Redesigning a minibinder for a Corynebacterium sigma factor

The target was a sigma-70 family RNA polymerase sigma factor from Corynebacterium, possibly a single domain of it.

Target sequence: MTVFSLPGSRKREFSRLFREHYPAVLAYLRRRVPPSHAEELAADVFERAWSGFDSVRGTPLPWLYGIARNVMREFYRTRRETENLDDHELESYAGYDAVDLSLDISEAFLRLPSAEQEILTLHAWEGLDHPEIAEVLGISRTNVRVRLHRARTHLSELTGESDV

Starting binder sequence: MSEAEELLRELQEIVQELIRRVQDDDDDDDDDDDEELLIDLKLLHVLIKRAIREVARGGPFSPSEPRRWLKAARGANPKTVVAKLLRLFLA

The two are predicted to dock like this:
Amino acid sequence: MTVFSLPGSRKREFSRLFREHYPAVLAYLRRRVPPSHAEELAADVFERAWSGFDSVRGTPLPWLYGIARNVMREFYRTRRETENLDDHELESYAGYDAVDLSLDISEAFLRLPSAEQEILTLHAWEGLDHPEIAEVLGISRTNVRVRLHRARTHLSELTGESDV
Amino acid sequence: MSEAEELLRELQEIVQELIRRVQDDDDDDDDDDDEELLIDLKLLHVLIKRAIREVARGGPFSPSEPRRWLKAARGANPKTVVAKLLRLFLA
Repeated sequence: MTVFSLPGSRKREFSRLFREHYPAVLAYLRRRVPPSHAEELAADVFERAWSGFDSVRGTPLPWLYGIARNVMREFYRTRRETENLDDHELESYAGYDAVDLSLDISEAFLRLPSAEQEILTLHAWEGLDHPEIAEVLGISRTNVRVRLHRARTHLSELTGESDV
Repeated sequence: MSEAEELLRELQEIVQELIRRVQDDDDDDDDDDDEELLIDLKLLHVLIKRAIREVARGGPFSPSEPRRWLKAARGANPKTVVAKLLRLFLA
């Protein structure tokens, strides 16, 4: 599909998709990447969405978050390849929304494996239900339920350790 | 680089500058018009990025559409520029 060849009705559908969902996609990225990069990556998400938005079934936001996840993973992969990432890794995990957590929860959360952090935040920050998380991560709904349970149990254990 | 690509990159620069101007407005107002304007400018930026990618792949592109878009982008008022560009895009 090209910008020049699409009918006006399809272009208007893309514009509606963008207006409705751009703030949510930008917020997803702002929580997970350095602030100076979030808008550029959000533009990349929607530039990629252009090719596939016709094929979306149901609500498009989980599909857009899936693209955003891929864009973000490519961003960090490229940074690892070009330089030592010690400062960048710290910056990427110290998102501004993490400041709202209690110190005990924040320390326990940061000790979780990154996959557990990811599935917890998709639920807690983006408010996604199990089917929506499954779409974002490309895994089964049953697998989401198991992984969420495991992540919550692990967080609870680490939070209990902090009490000691 | 083709003439179409050069015109689109010039258009991209103009739109990015308009975004910066609207973002850097140091009014303490919570003007919903500025927020809506900014969303429209960011939409145009995405469309221009997509067009550049398509032209760079060597599609059969006349520079006539990029010329029209660039002409529409030459104005002082960001709201007028956005209205003209969206009308041309949606045609």

Every structure and outcome here was predicted by computer, not measured in an experiment.

1. According to the structural model, swapping Q23E, V46A and L88F into the binder greatly decreased binding. The variant could not be placed reliably on the target. V46 had nestled among target F14, F18, A43, F46 and E47, a space alanine would probably underfill. Q23 had hydrogen-bonded to target E39, which glutamate might repel, while L88 had made no lasting contact.

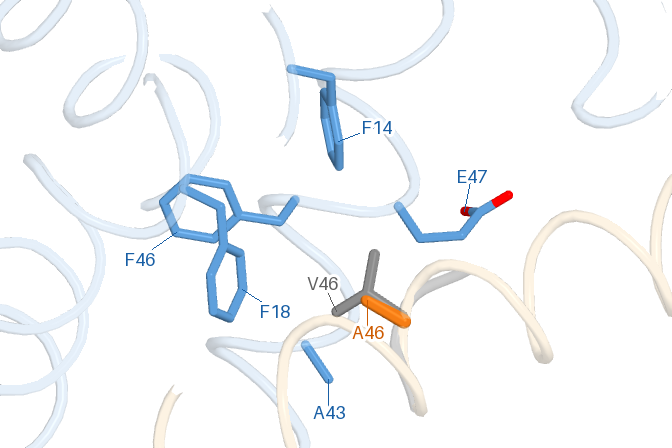
V46A overlaid on the earlier pose, with the old side chain gray, the new one orange and target F14, F18, A43, F46 and E47 blue. Only one of the repeated predictions is pictured each time, with dashes for its possible hydrogen bonds; the text counts only contacts that most of the models share.

2. For A51P with E54M, predicted binding was much lower. P51 kept alanine's contact with target F4 but not V3. M54 gave up glutamate's contacts with target T2 and V3, including a hydrogen bond to the V3 backbone. Proline lacks the amide hydrogen a helix needs, so it may have distorted the binder's second helix.

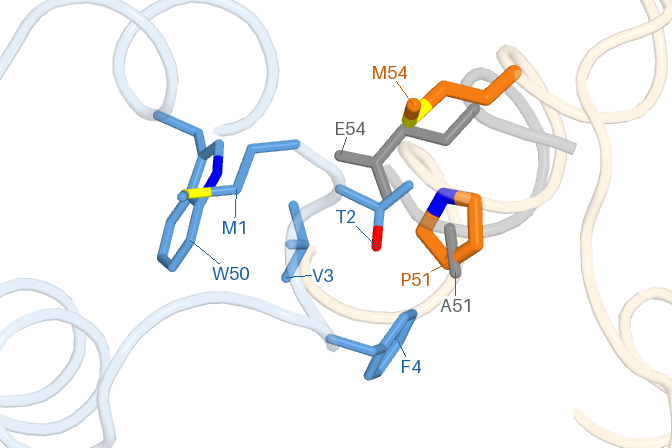
A51P and E54M beside target T2, V3 and F4.

3. When it came to K42R, L43F and E54K, modelled binding got worse. R42 kept lysine's salt bridge to target E39 and added a hydrogen bond to target Y22, but came near the like-charged target R30. F43 touched the same target residues as leucine (F14, S15 and F18), while K54 lost hold of the target. Binder I39 and L47 also shed contacts, perhaps displaced by the bulkier side chains.

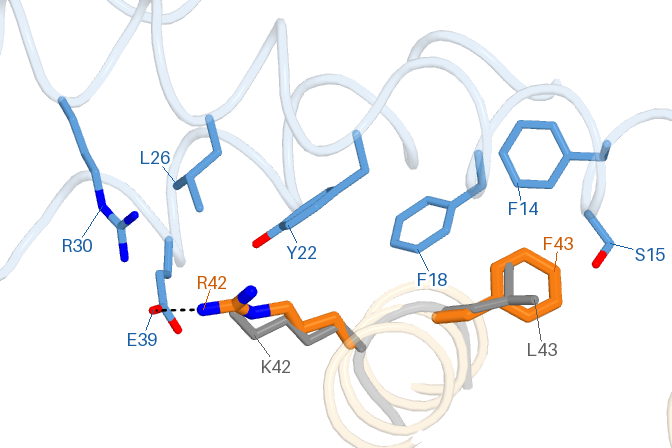
K42R and L43F with target F14, F18, Y22, R30 and E39.

4. The D40E, L43G variant was predicted to bind less strongly than the working design, still the starting sequence. E40 preserved the salt bridge to target R19. G43, however, only grazed target F18, where leucine had covered F14, S15 and F18. Glycine was the likelier culprit, since it removes a hydrophobic side chain and tends to destabilize helices.

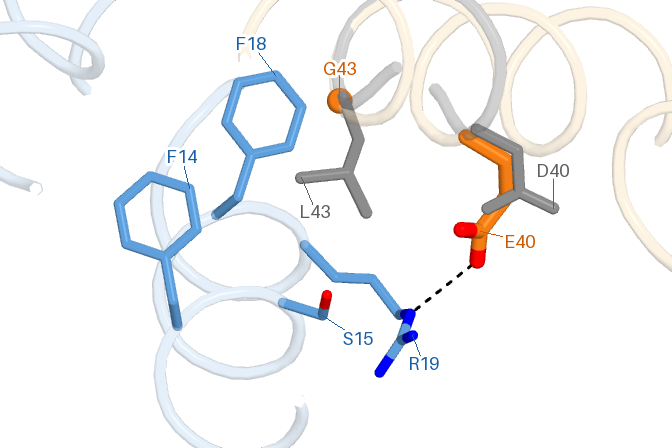
D40E and L43G near target F14, S15, F18 and R19.

5. According to the model, I39V with D40L sharply decreased binding. Isoleucine had reached target F18, R19 and Y22, whereas the shorter valine met only F18. L40 lay against target R19 but could not pair with its charge as aspartate had. Binder E36 formed a salt bridge to that arginine instead, apparently without making up the loss.

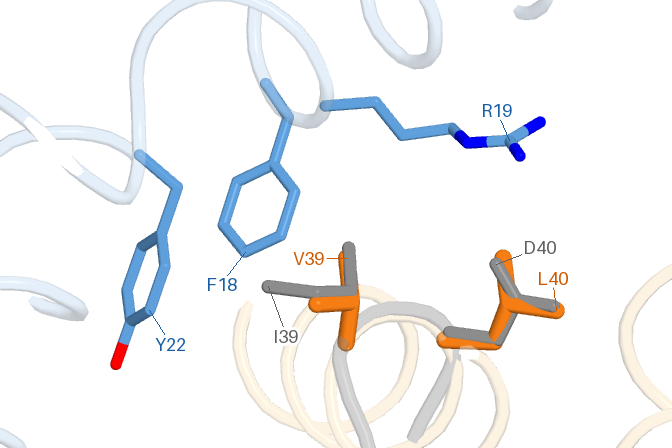
I39V and D40L facing target F18, R19 and Y22.

6. For V46I, A51V and L90Y together, computed binding was lower. Though larger than valine, I46 retained only target F18 and A43, losing F14, F46 and E47, which suggested a poor fit in a snug site. V51 still touched target V3 and F4. Y90 kept leucine's contacts with target K11 and R12 and added a hydrogen bond to target S15.

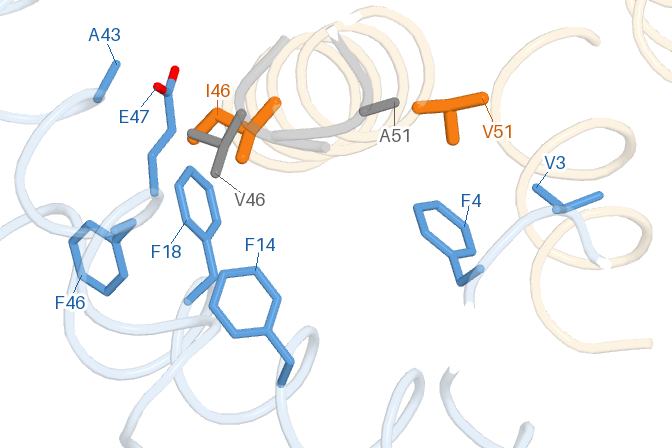
V46I and A51V among target V3, F4, F14, F18, A43 and F46.

7. With Q23K and K42H, predicted binding got better, and this became the working design. K23 turned glutamine's hydrogen bond to target E39 into a salt bridge. H42 gave up lysine's own bridge to E39 but rested against target F18, Y22 and E39, hydrogen-bonding to Y22. The swaps may have complemented each other, one taking over the charge pairing while the other set a ring beside the aromatics.

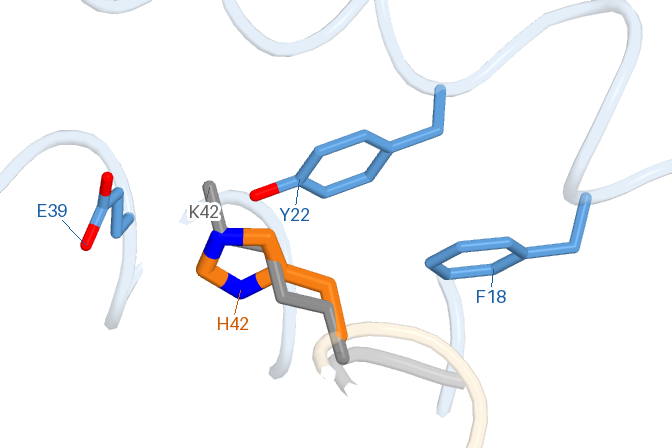
K42H with target F18, Y22 and E39.

8. The L43I, K49M, R50L variant seemed, in the model, to bind far less strongly than the working design. I43 traded target F14 for R19. M49 touched target E47 but lacked lysine's salt bridge to target D44. L50 stayed against target E47 and W50 and reached V3, but lost arginine's bridge to E47. Removing both positive charges opposite this acidic patch may have been costly.

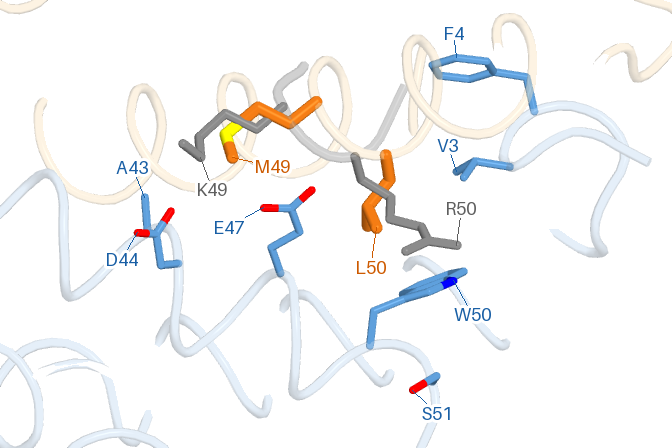
K49M and R50L near target V3, D44, E47 and W50.

9. According to the model, L47M with K49R increased binding, and both swaps joined the working design. Lysine had formed a salt bridge with target D44, and arginine's broad charged tip paired with both D44 and E47, while binder R50 let go of E47. M47 left target F14 and W50 for K11. The wider charge pairing was a plausible source of the gain, though neither swap was tried alone.

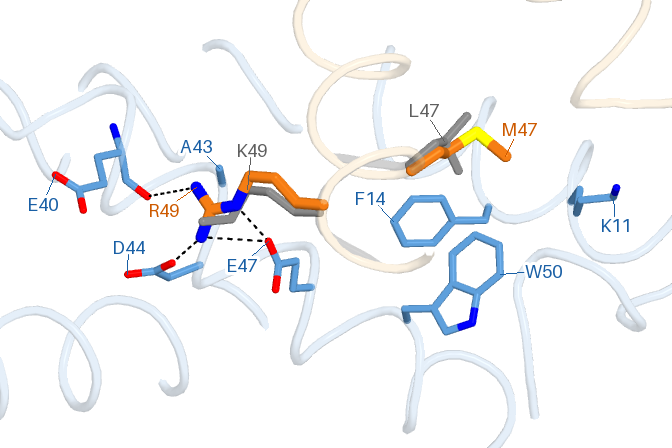
L47M and K49R with target K11, F14, D44, E47 and W50.

10. For L8Q, V46A and F61L, predicted binding was far lower. No dependable bound structure emerged. Binder F61 had leaned on target F4, and L8 had only brushed it. Alanine again replaced the valine seated among target F14, F18 and F46. Sharing V46A with design 1 cast suspicion on that swap without isolating it.

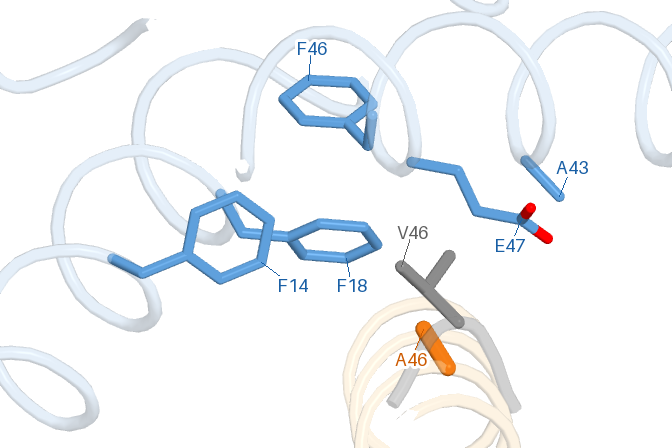
V46A overlaid on the earlier pose, among target F14, F18, A43, F46 and E47.

11. When it came to L43H, R49Y and E54L, modelled binding got much worse. The binder's position was too uncertain to read new contacts. Histidine put a polar ring where leucine had met target F14 and F18, and tyrosine removed the charge paired with target D44 and E47. Either could have hurt. E54 had touched only target T2 in the working design.

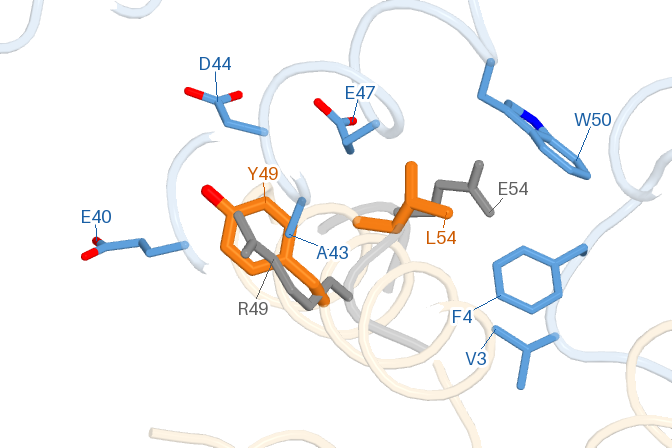
R49Y and E54L with target V3, F4, D44 and E47.

12. The R50I, F61Q, F89M variant was predicted to bind more strongly than the working design, and replaced it. R50 had touched target W50 and hydrogen-bonded to the target M1 backbone. I50 settled against target V3, E47 and W50, perhaps suiting this partly hydrophobic spot now that binder R49 paired with E47. Q61 lost phenylalanine's contact with target F4. M89 kept a backbone hydrogen bond to target K11, and binder A91 gained one.

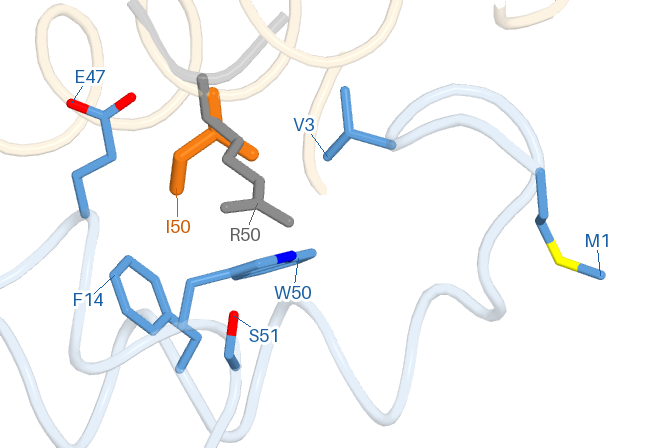
R50I beside target M1, V3, E47 and W50.

13. According to the model, A51L with P66F left binding about unchanged, so neither was kept. L51 held target F4 but lost V3, and F66 dropped proline's contact with F4. Binder I50, E54 and V55 also lost interactions with those target residues. The contacts did not explain why these losses were tolerated.

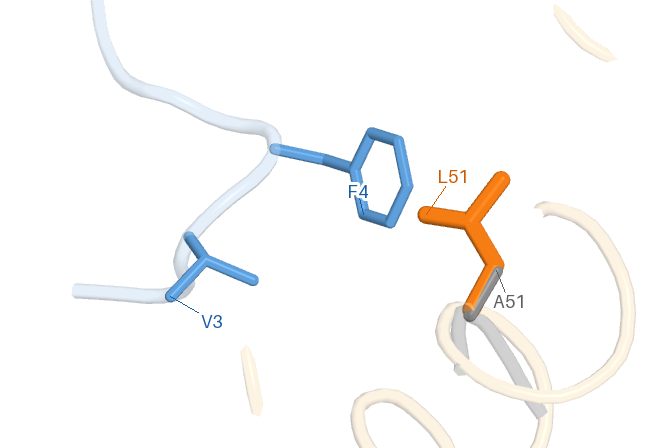
A51L beside target V3 and F4.

14. For I39V with E54L, computed binding was roughly steady, and the working design stood. V39 kept target F18 and R19, exchanging P23 for Y22. L54 rested on target V3, without glutamate's T2 contact or hydrogen bond to the V3 backbone. This tolerance hinted that D40L had mattered more in design 5, and A51P in design 2, although the binder had changed since then.

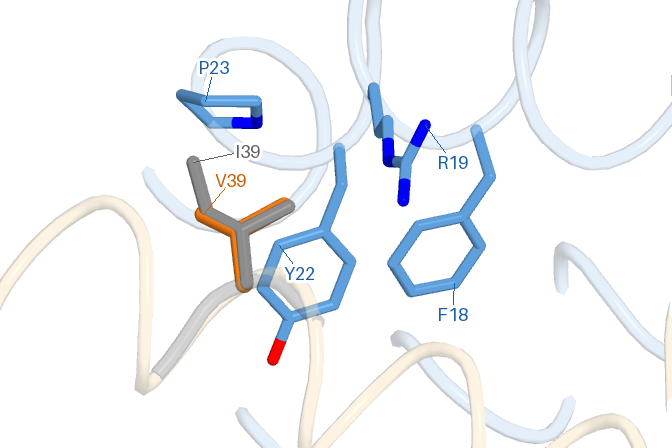
I39V facing target F18, R19, Y22 and P23.

15. With L43I, R49H and V55T, predicted binding got far worse. As in design 8, I43 lost target F14 and moved toward R19, and here binder V46 also lost target F14 and F46. H49 offered a hydrogen bond to target E47 in place of arginine's salt bridges to D44 and E47. T55 scarcely reached target F4, which valine had touched. Both hydrophobic fit and charge pairing appeared to suffer.

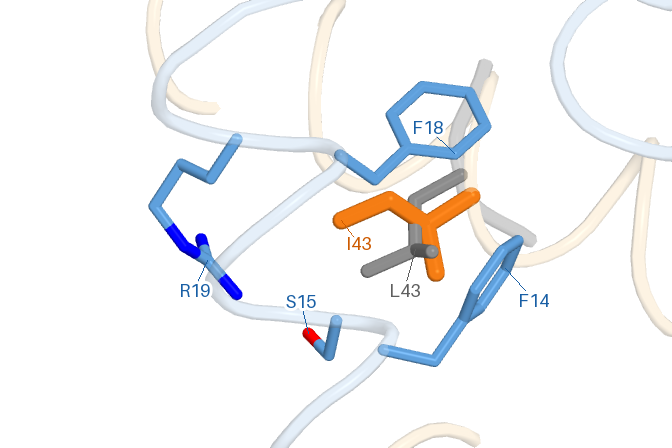
L43I near target F14, S15, F18 and R19.

Design 12 was the best overall, carrying Q23K, K42H, L47M, K49R, R50I, F61Q and F89M. Its interface was modelled with confidence, and it was predicted to bind far better than the starting design.

Final binder sequence: MSEAEELLRELQEIVQELIRRVKDDDDDDDDDDDEELLIDLHLLHVMIRIAIREVARGGPQSPSEPRRWLKAARGANPKTVVAKLLRLMLA

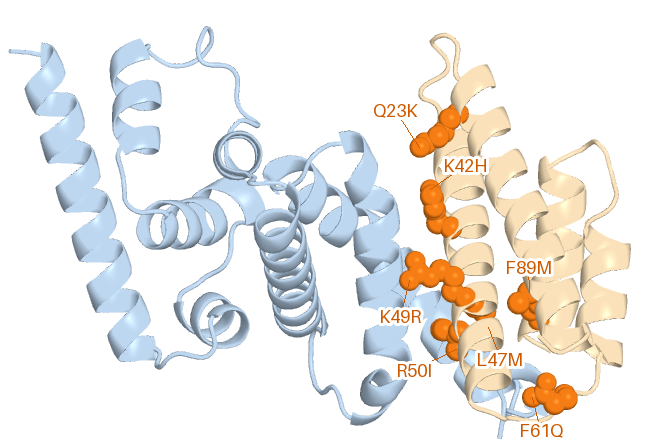
The final complex, with the target pale blue, the binder pale orange and side chains that differ from the start as orange spheres.

For this target, the predictions favored a binder helix with closely fitting hydrophobic side chains: L43 against target F14 and F18, V46 between those rings and target A43 and F46, and I50 against target V3 and W50. Around them, they favored complementary charges, with binder K23 opposite target E39, D40 opposite target R19, and R49 spanning target D44 and E47. Binder H42 supplied a ring and a hydrogen bond beside target Y22. Binder positions 39, 51 and 54 seemed more forgiving, and the aromatic ring at 61 was dispensable.

The predictions argued against replacing binder L43 or V46, whether with smaller, larger or differently branched side chains. They also disfavored removing the charge at binder position 40 or 49, placing an acid opposite target E39, and putting glycine or proline in the binding helix. Because every design combined swaps, these preferences remain inferences about the individual positions.